# Fitting a nanobody to a host sigma70-binding protein

The nanobody covers a largely helical surface of its target, a host sigma70-binding protein, where hydrophobic side chains lie beside polar and acidic ones. All structures and binding outcomes here are model predictions, and experiments might disagree.

Target sequence: MPYNETIKEIISIASVLIKFGCEDILNNQELFVSFLNELGLKSPSGEEFTRAGFRQMMKRLPADQREELVEMFNQGHRDINHQMVMYTNSN

Starting nanobody: QVQLVETGGGLVQTGGSLRLSCKASGRTDSIFAVGWFRQAPGKERDFVAKIILIVDSITYADSVKGRFTISRDNASNMVYLLMNNLKPEDTAVYYCAAGLKFVPTLSRPESYDYWGQGTQVTVSS

Here is the predicted structure of the unmutated complex.
């Protein structure tokens, strides 16, 4: 799986964990890596994730791309927030 | 507080099929994963299959892969194990188990917090 698609899957999985209140998995990087491997997600090289490989992969992701992908998964919430702000400002 | 009840066991000939059911009750919204285990006389409980409910991630033991299918029905709080092409070595008491959190060892019985009473499956030759 290409690097960018792997990042999208990771963010999607993290979003699910947040939605269902499973932050204990996210708050422990080693546990989160184990969870990714449990789901069968492979690193871009086709191997299981290691903690070191995951950290290196996250370090390579530019911050603007990371923020853009996170916003994409939260688009519904941000769209609602944007509309409420627009109502507040439409005097 | 979760209660689990297995049903659907019985006697079947080699090559036959059975579907086991696991009914969950109580605080079922706290269940993270459901596992099926089996125990032959004098043996430890062996992993059969598991499902992680929030993502529908399914894992099978190698010995049952391709023959057994785990599934679930959220509306009825049911988890099923469809067992096809049964063999005498599948003879055991089958248990469903519920785990309340993710741990890397969900193939181990010690990782599960609640257990059903078990249902006997006997496969005759």
């Amino acid at each position: 799986m290409p690097y960018n698609e792997t990042i999208k899957e990771i963010i999607s999985i993290a979003s699910v964990l947040i939605k269902f209140g499973c932050e204990d998995i996210l708050n422990n990087q080693e546990l989160f890596v184990s969870f990714l491997n449990e789901l069968g997600l492979k690193s871009p090289s086709g191997e299981e994730f290691t903690r070191a490989g995951f950290r290196q992969m996250m370090k390579r992701l530019p911050a603007d791309q990371r923020e853009e992908l996170v916003e994409m998964f939260n688009q519904g919430h941000r769209d609602i927030n944007h509309q409420m702000v627009m109502y507040t400002n439409s005097n | 507080q979760v209660q689990l009840v297995e049903t659907g066991g019985g006697l079947v000939q080699t090559g036959g099929s059975l579907r086991l059911s696991c009914k969950a009750s109580g605080r079922t919204d706290s269940i993270f994963a459901v596992g099926w285990f089996r125990q032959a006389p004098g043996k430890e409980r062996d992993f059969v299959a598991k499902i992680i409910l929030i993502v529908d991630s399914i894992t099978y033991a190698d010995s049952v892969k391709g023959r057994f299918t785990i599934s679930r029905d959220n509306a009825s709080n049911m988890v099923y194990l469809l067992m096809n092409n049964l063999k005498p070595e599948d003879t055991a008491v089958y248990y469903c188990a519920a785990g309340l959190k993710f741990v890397p060892t969900l193939s181990r019985p010690e990782s599960y917090d609640y257990w059903g009473q078990g249902t006997q499956v006997t496969v005759s030759s």

Numbering runs sequentially along each chain, without an antibody numbering scheme. Every substitution is in the nanobody, and each candidate is built from and compared with the incumbent, the best design so far.

## Phe102Leu

Q: How does Phe102Leu change predicted binding?

A: It erodes it sharply. In CDR3, Phe102 rests against the target's Ile25, Leu31, Ser34, Phe35 and Glu38. With leucine, the complex cannot be modelled reliably, suggesting that a smaller, nonaromatic side chain covers this patch poorly. The starting design stays.

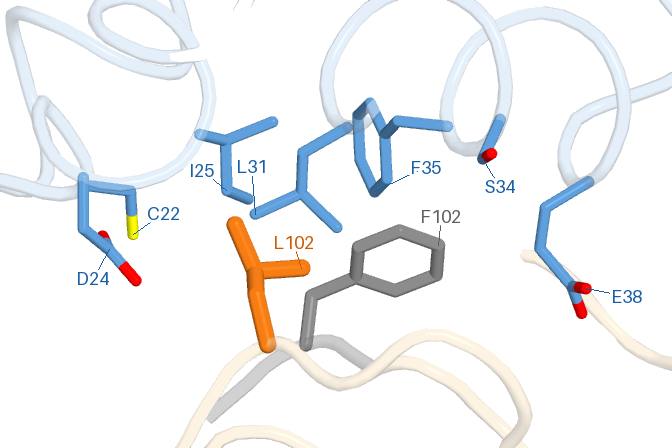
Phe102Leu overlaid on the earlier pose near target Ile25, Leu31 and Phe35, with the old side chain gray, the new one orange and target residues blue. Throughout, dashed lines are the polar contacts of just the one model drawn; the description keeps to bonds found in a majority of the models.

## Lys50Tyr and Ile54Val

Q: Do Lys50Tyr and Ile54Val make the nanobody bind better?

A: No, it is predicted to bind far worse. In CDR2, Lys50 forms a salt bridge with target Glu38, and Ile54 touches target Phe20. The candidate has no dependable pose and is dropped. Losing the charge, shortening the hydrophobic side chain, or both could be responsible.

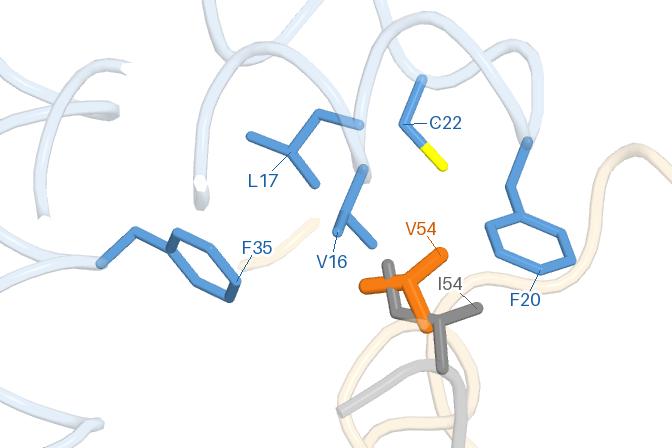
Ile54Val near target Val16, Leu17 and Phe20.

## Phe102Tyr

Q: With Phe102Tyr swapped in, does the nanobody hold on any differently?

A: Yes, it is predicted to hold on better. Tyrosine keeps phenylalanine's contacts and adds hydrogen bonds to the side chain and backbone of target Ser34. The ring apparently preserves the fit while its hydroxyl finds a polar partner. This candidate becomes the incumbent.

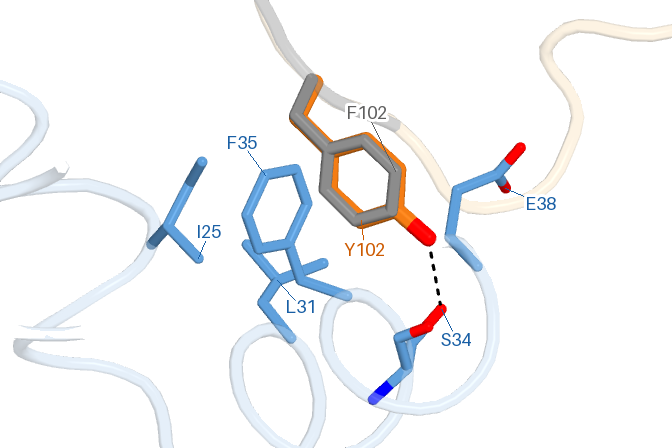
Phe102Tyr near target Leu31, Ser34 and Phe35.

## Tyr102Val and Pro104Ile

Q: With Tyr102Val and Pro104Ile, is binding tightened or loosened?

A: Greatly loosened, by the look of the prediction. Valine has neither Tyr102's ring nor its hydroxyl, and isoleucine replaces a proline that touches target Leu31 and may stiffen CDR3. No trustworthy pose emerges, and the two effects cannot be separated. The incumbent stands.

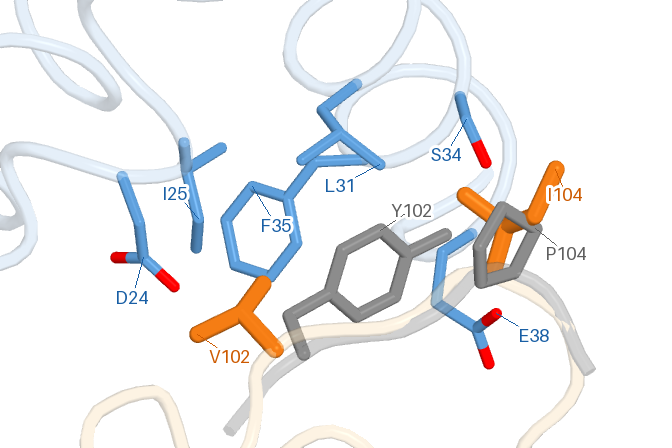
Tyr102Val and Pro104Ile overlaid on the earlier pose near target Leu31, Ser34 and Phe35.

## Tyr102Gln

Q: Is predicted binding lower or higher after Tyr102Gln?

A: Much lower. Glutamine can form hydrogen bonds, but it lacks the broad face that tyrosine lays against target Ile25, Leu31 and Phe35. Its placement is uncertain, and polarity alone seems insufficient here. Tyr102 stays.

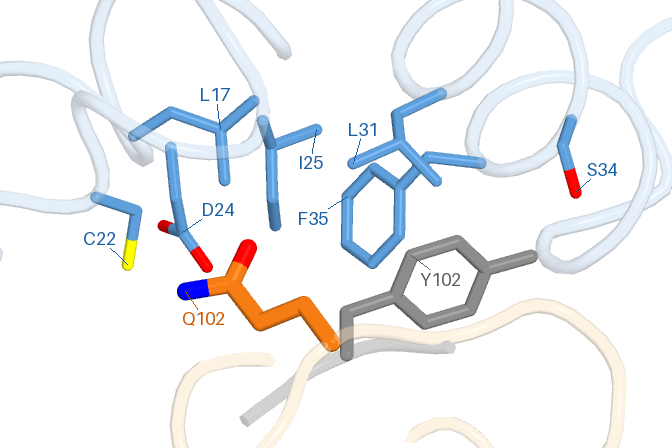
Tyr102Gln overlaid on the earlier pose near target Ile25, Leu31 and Ser34.

## Val55Phe and Tyr102Gln

Q: Do Val55Phe and Tyr102Gln compromise binding relative to the incumbent?

A: Yes, severely, according to the prediction. CDR2's Val55 touches target Leu39 in the incumbent, but this candidate yields no reliable contacts and is discarded. Tyr102Gln already causes a large predicted loss alone, so little can be learned about Phe55.

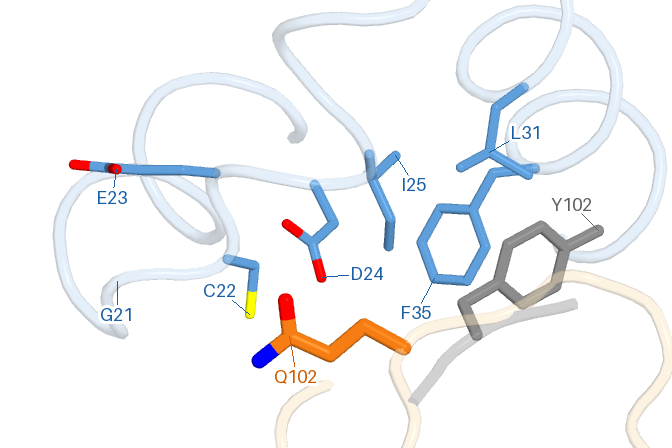
Tyr102Gln near target Cys22, Ile25 and Phe35.

## Thr59Arg

Q: What does Thr59Arg do to predicted binding?

A: It leaves it about as is. Thr59 in CDR2 only grazes target Glu38, whereas arginine forms a salt bridge with it and hydrogen bonds to the target backbone at Asn37 and Glu38. These contacts do not explain the lack of gain, though immobilizing and desolvating arginine may offset them. Thr59 is kept.

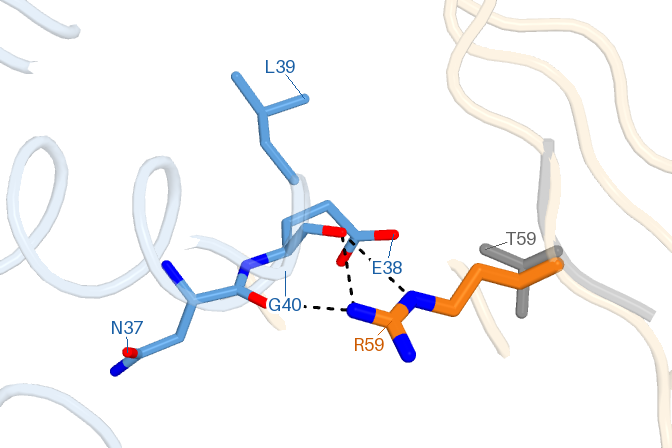
Thr59Arg near target Asn37 and Glu38.

## Ile54Phe

Q: Does Ile54Phe make the nanobody bind better?

A: No, predicted binding is far worse. Isoleucine touches target Phe20, and phenylalanine extends that reach to Val16, Leu17, Cys22 and Phe35. However, the nanobody's Phe32 and Ile52 both lose contact with target Phe35. The ring may crowd its neighbours out of a better arrangement, and Ile54 is retained.

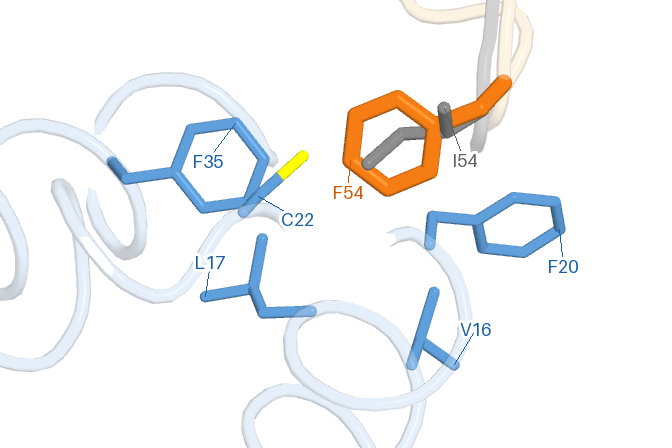
Ile54Phe near target Val16, Phe20 and Phe35.

## Phe32Met, Ile54Phe and Thr59Ser

Q: If we swap in Phe32Met, Ile54Phe and Thr59Ser, does the hold change?

A: Yes, the nanobody is predicted to lose much of its hold. Flexible methionine replaces a CDR1 ring that meets target Cys22, Ile25 and Phe35, while serine trims the peripheral Thr59. The pose is unreliable, and Ile54Phe alone could account for the decline. None is carried forward.

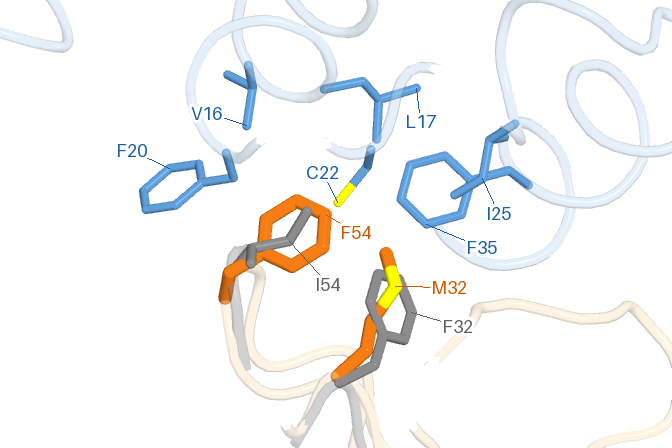
Ile54Phe and Phe32Met near target Phe20, Ile25 and Phe35.

## Phe32Met, Lys101Ala and Tyr102Arg

Q: Do Phe32Met, Lys101Ala and Tyr102Arg tighten or loosen binding?

A: They loosen it greatly in the model. Two interface rings disappear, along with a CDR3 lysine that brushes target Asp24. Arginine's charge may suit tyrosine's largely hydrophobic site poorly, but no credible pose shows this and no substitution is isolated. The incumbent remains.

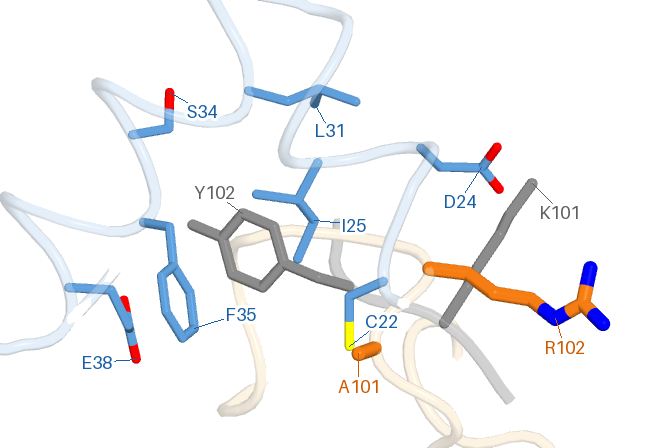
Tyr102Arg and Lys101Ala near target Asp24, Ile25 and Phe35.

## Val55Ile, Tyr102Phe and Pro104Asp

Q: Is predicted binding lower or higher after Val55Ile, Tyr102Phe and Pro104Asp?

A: Lower. Ile55 still meets target Leu39, and Phe102 keeps the ring contacts but loses the hydrogen bonds to target Ser34. Asp104 gives up proline's contact with target Leu31 and skims Ser34 and Glu38, whose like charge may repel it. Other contacts shift, including a new hydrogen bond from the nanobody's Thr105 to Glu38. The retained ring may explain why the loss is not larger, but the candidate is set aside.

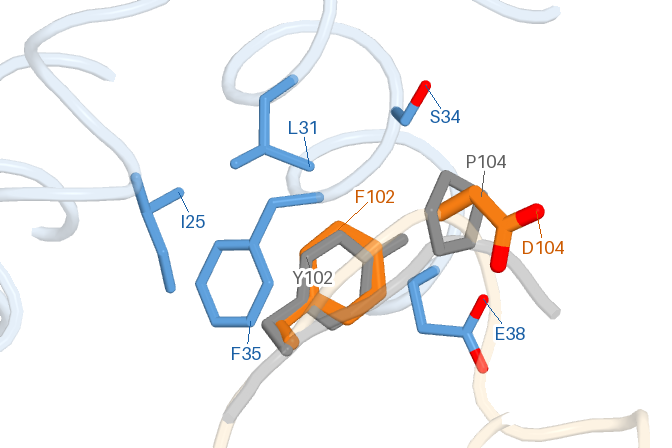
Tyr102Phe and Pro104Asp near target Leu31, Ser34 and Glu38.

## Phe32Met, Lys50Tyr and Ile54Arg

Q: Do Phe32Met, Lys50Tyr and Ile54Arg compromise binding?

A: Yes, the predicted loss is large. Together they remove the CDR1 ring, eliminate the charge paired with target Glu38, and put a charge where isoleucine meets target Phe20. Any of these could matter, and the model cannot place the candidate with confidence. It is dropped.

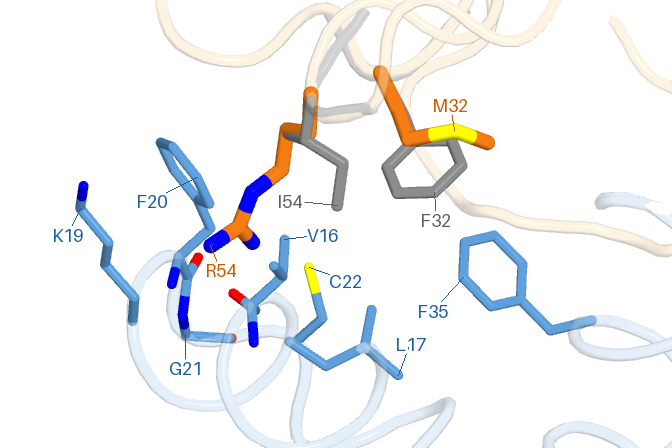
Ile54Arg and Phe32Met overlaid on the earlier pose near target Phe20, Cys22 and Phe35.

## Ile54Leu and Tyr102Ile

Q: How do Ile54Leu and Tyr102Ile change predicted binding?

A: They erode it badly. Leucine reshapes the side chain beside target Phe20, and isoleucine removes the ring and hydroxyl beside target Ser34. No dependable pose results. This fits a need for an aromatic residue at 102, although Leu54 may contribute. The incumbent is unchanged.

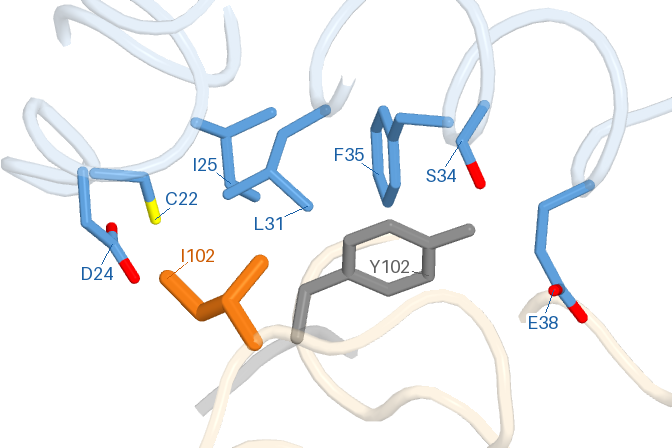
Tyr102Ile overlaid on the earlier pose near target Ile25, Ser34 and Phe35.

## Phe32Tyr, Ile52Ala and Thr59Asn

Q: Do Phe32Tyr, Ile52Ala and Thr59Asn improve binding?

A: No, it is predicted to be far worse. Tyr32 brings a hydroxyl to a hydrophobic site, Ala52 shortens a CDR2 side chain touching target Phe35 and Glu38, and Asn59 alters the periphery. A buried hydroxyl or a cavity could be costly, but the uncertain pose leaves the cause open. All three are discarded.

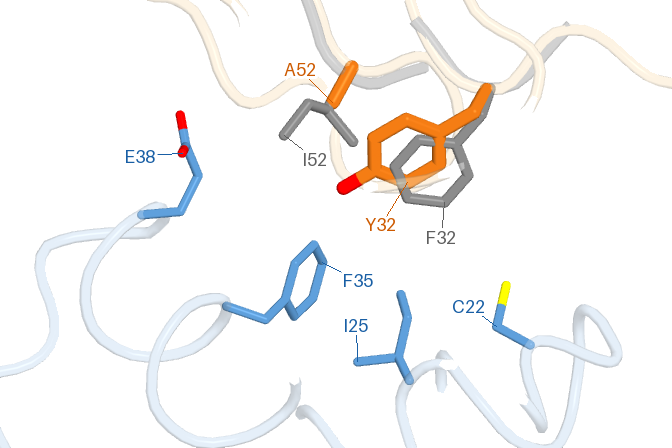
Phe32Tyr and Ile52Ala overlaid on the earlier pose near target Ile25, Phe35 and Glu38.

## Val55Phe and Gly99Ile

Q: With Val55Phe and Gly99Ile swapped in, does the nanobody hold on differently?

A: Yes, it is predicted to hold on better. Where valine touches only target Leu39, phenylalanine also reaches Ile13, Val16, Leu17 and Phe35, this time with Tyr102 in place. Position 99 in CDR3 makes no steady target contact before or after. Fuller hydrophobic coverage is a plausible reason, though Ile99 could help by shaping the loop. Both enter the new incumbent.

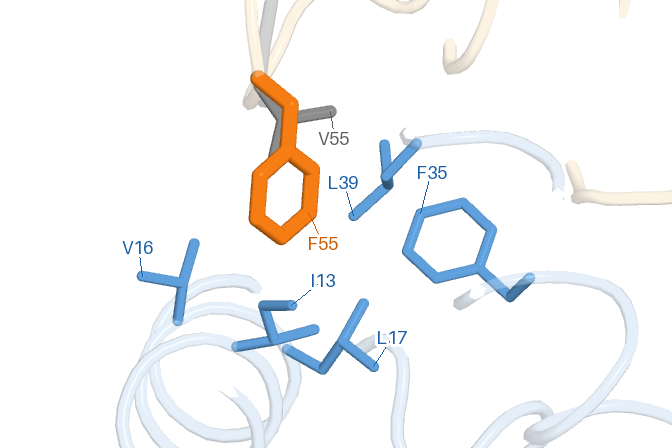
Val55Phe near target Ile13, Val16, Leu17, Phe35 and Leu39.

## Lys50Arg, Val103Thr and Thr105Gly

Q: With Lys50Arg, Val103Thr and Thr105Gly, is binding tightened or loosened?

A: Tightened, going by the prediction. Arg50 trades lysine's salt bridge for a hydrogen bond to the backbone of target Glu38. In CDR3, position 103 still has no steady contact, but the backbones of Gly105 and Leu106 now hydrogen-bond to Glu38.

Nearby, the nanobody's Ile54 gains contact with target Val16 and Pro104 with Ser34, while Ile52 loses Glu38 and Tyr102 loses its bond to the Ser34 side chain. Glycine may let the loop settle around Glu38, but no substitution can be credited alone. All three are carried forward.

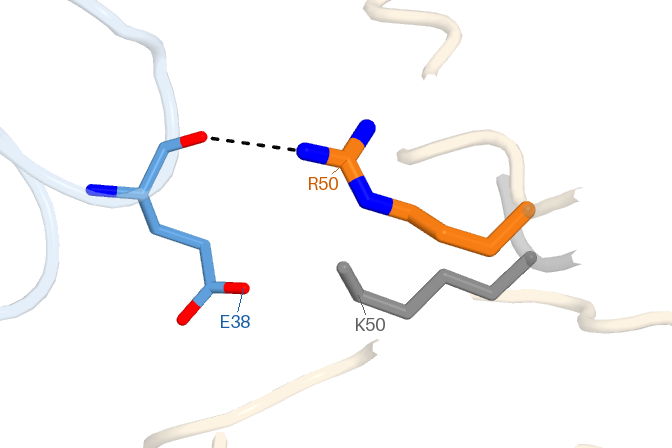
Lys50Arg beside target Glu38.

## What this target wants from a binder

The best design combines Lys50Arg, Val55Phe, Gly99Ile, Phe102Tyr, Val103Thr and Thr105Gly. It is predicted to bind far better than the starting nanobody, with a confidently modelled interface.

Final nanobody: QVQLVETGGGLVQTGGSLRLSCKASGRTDSIFAVGWFRQAPGKERDFVARIILIFDSITYADSVKGRFTISRDNASNMVYLLMNNLKPEDTAVYYCAAILKYTPGLSRPESYDYWGQGTQVTVSS

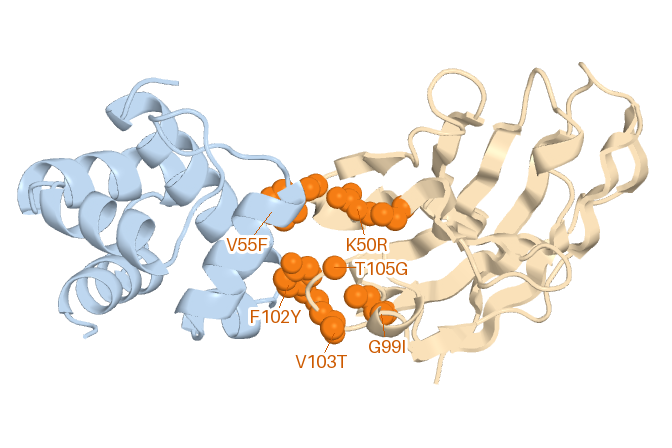
The whole final complex, with the target pale blue, the nanobody pale orange and side chains that differ from the start as orange spheres.

The predictions favor a hydrophobic cluster around target Phe35. Nanobody position 102 does best with tyrosine, whose ring covers Ile25, Leu31 and Phe35 and which ends up hydrogen-bonded to Glu38 and the Ser34 backbone. Phenylalanine appears to suit position 55, reaching across Ile13, Val16, Leu17 and Leu39. Phe32, Ile52, Ile54 and Pro104 complete the cluster, although only Ile54 among these is tested alone.

At the polar edge, the predictions favor hydrogen bonds to target Glu38, supplied by Arg50 and the backbone at Gly105 and Leu106. An extra salt bridge from position 59 brings no clear gain.

They argue against nonaromatic residues at 102 and phenylalanine at 54, and less directly against aspartate at 104 or tyrosine at 50. Added contacts seem most useful when they leave the cluster around Phe35 intact.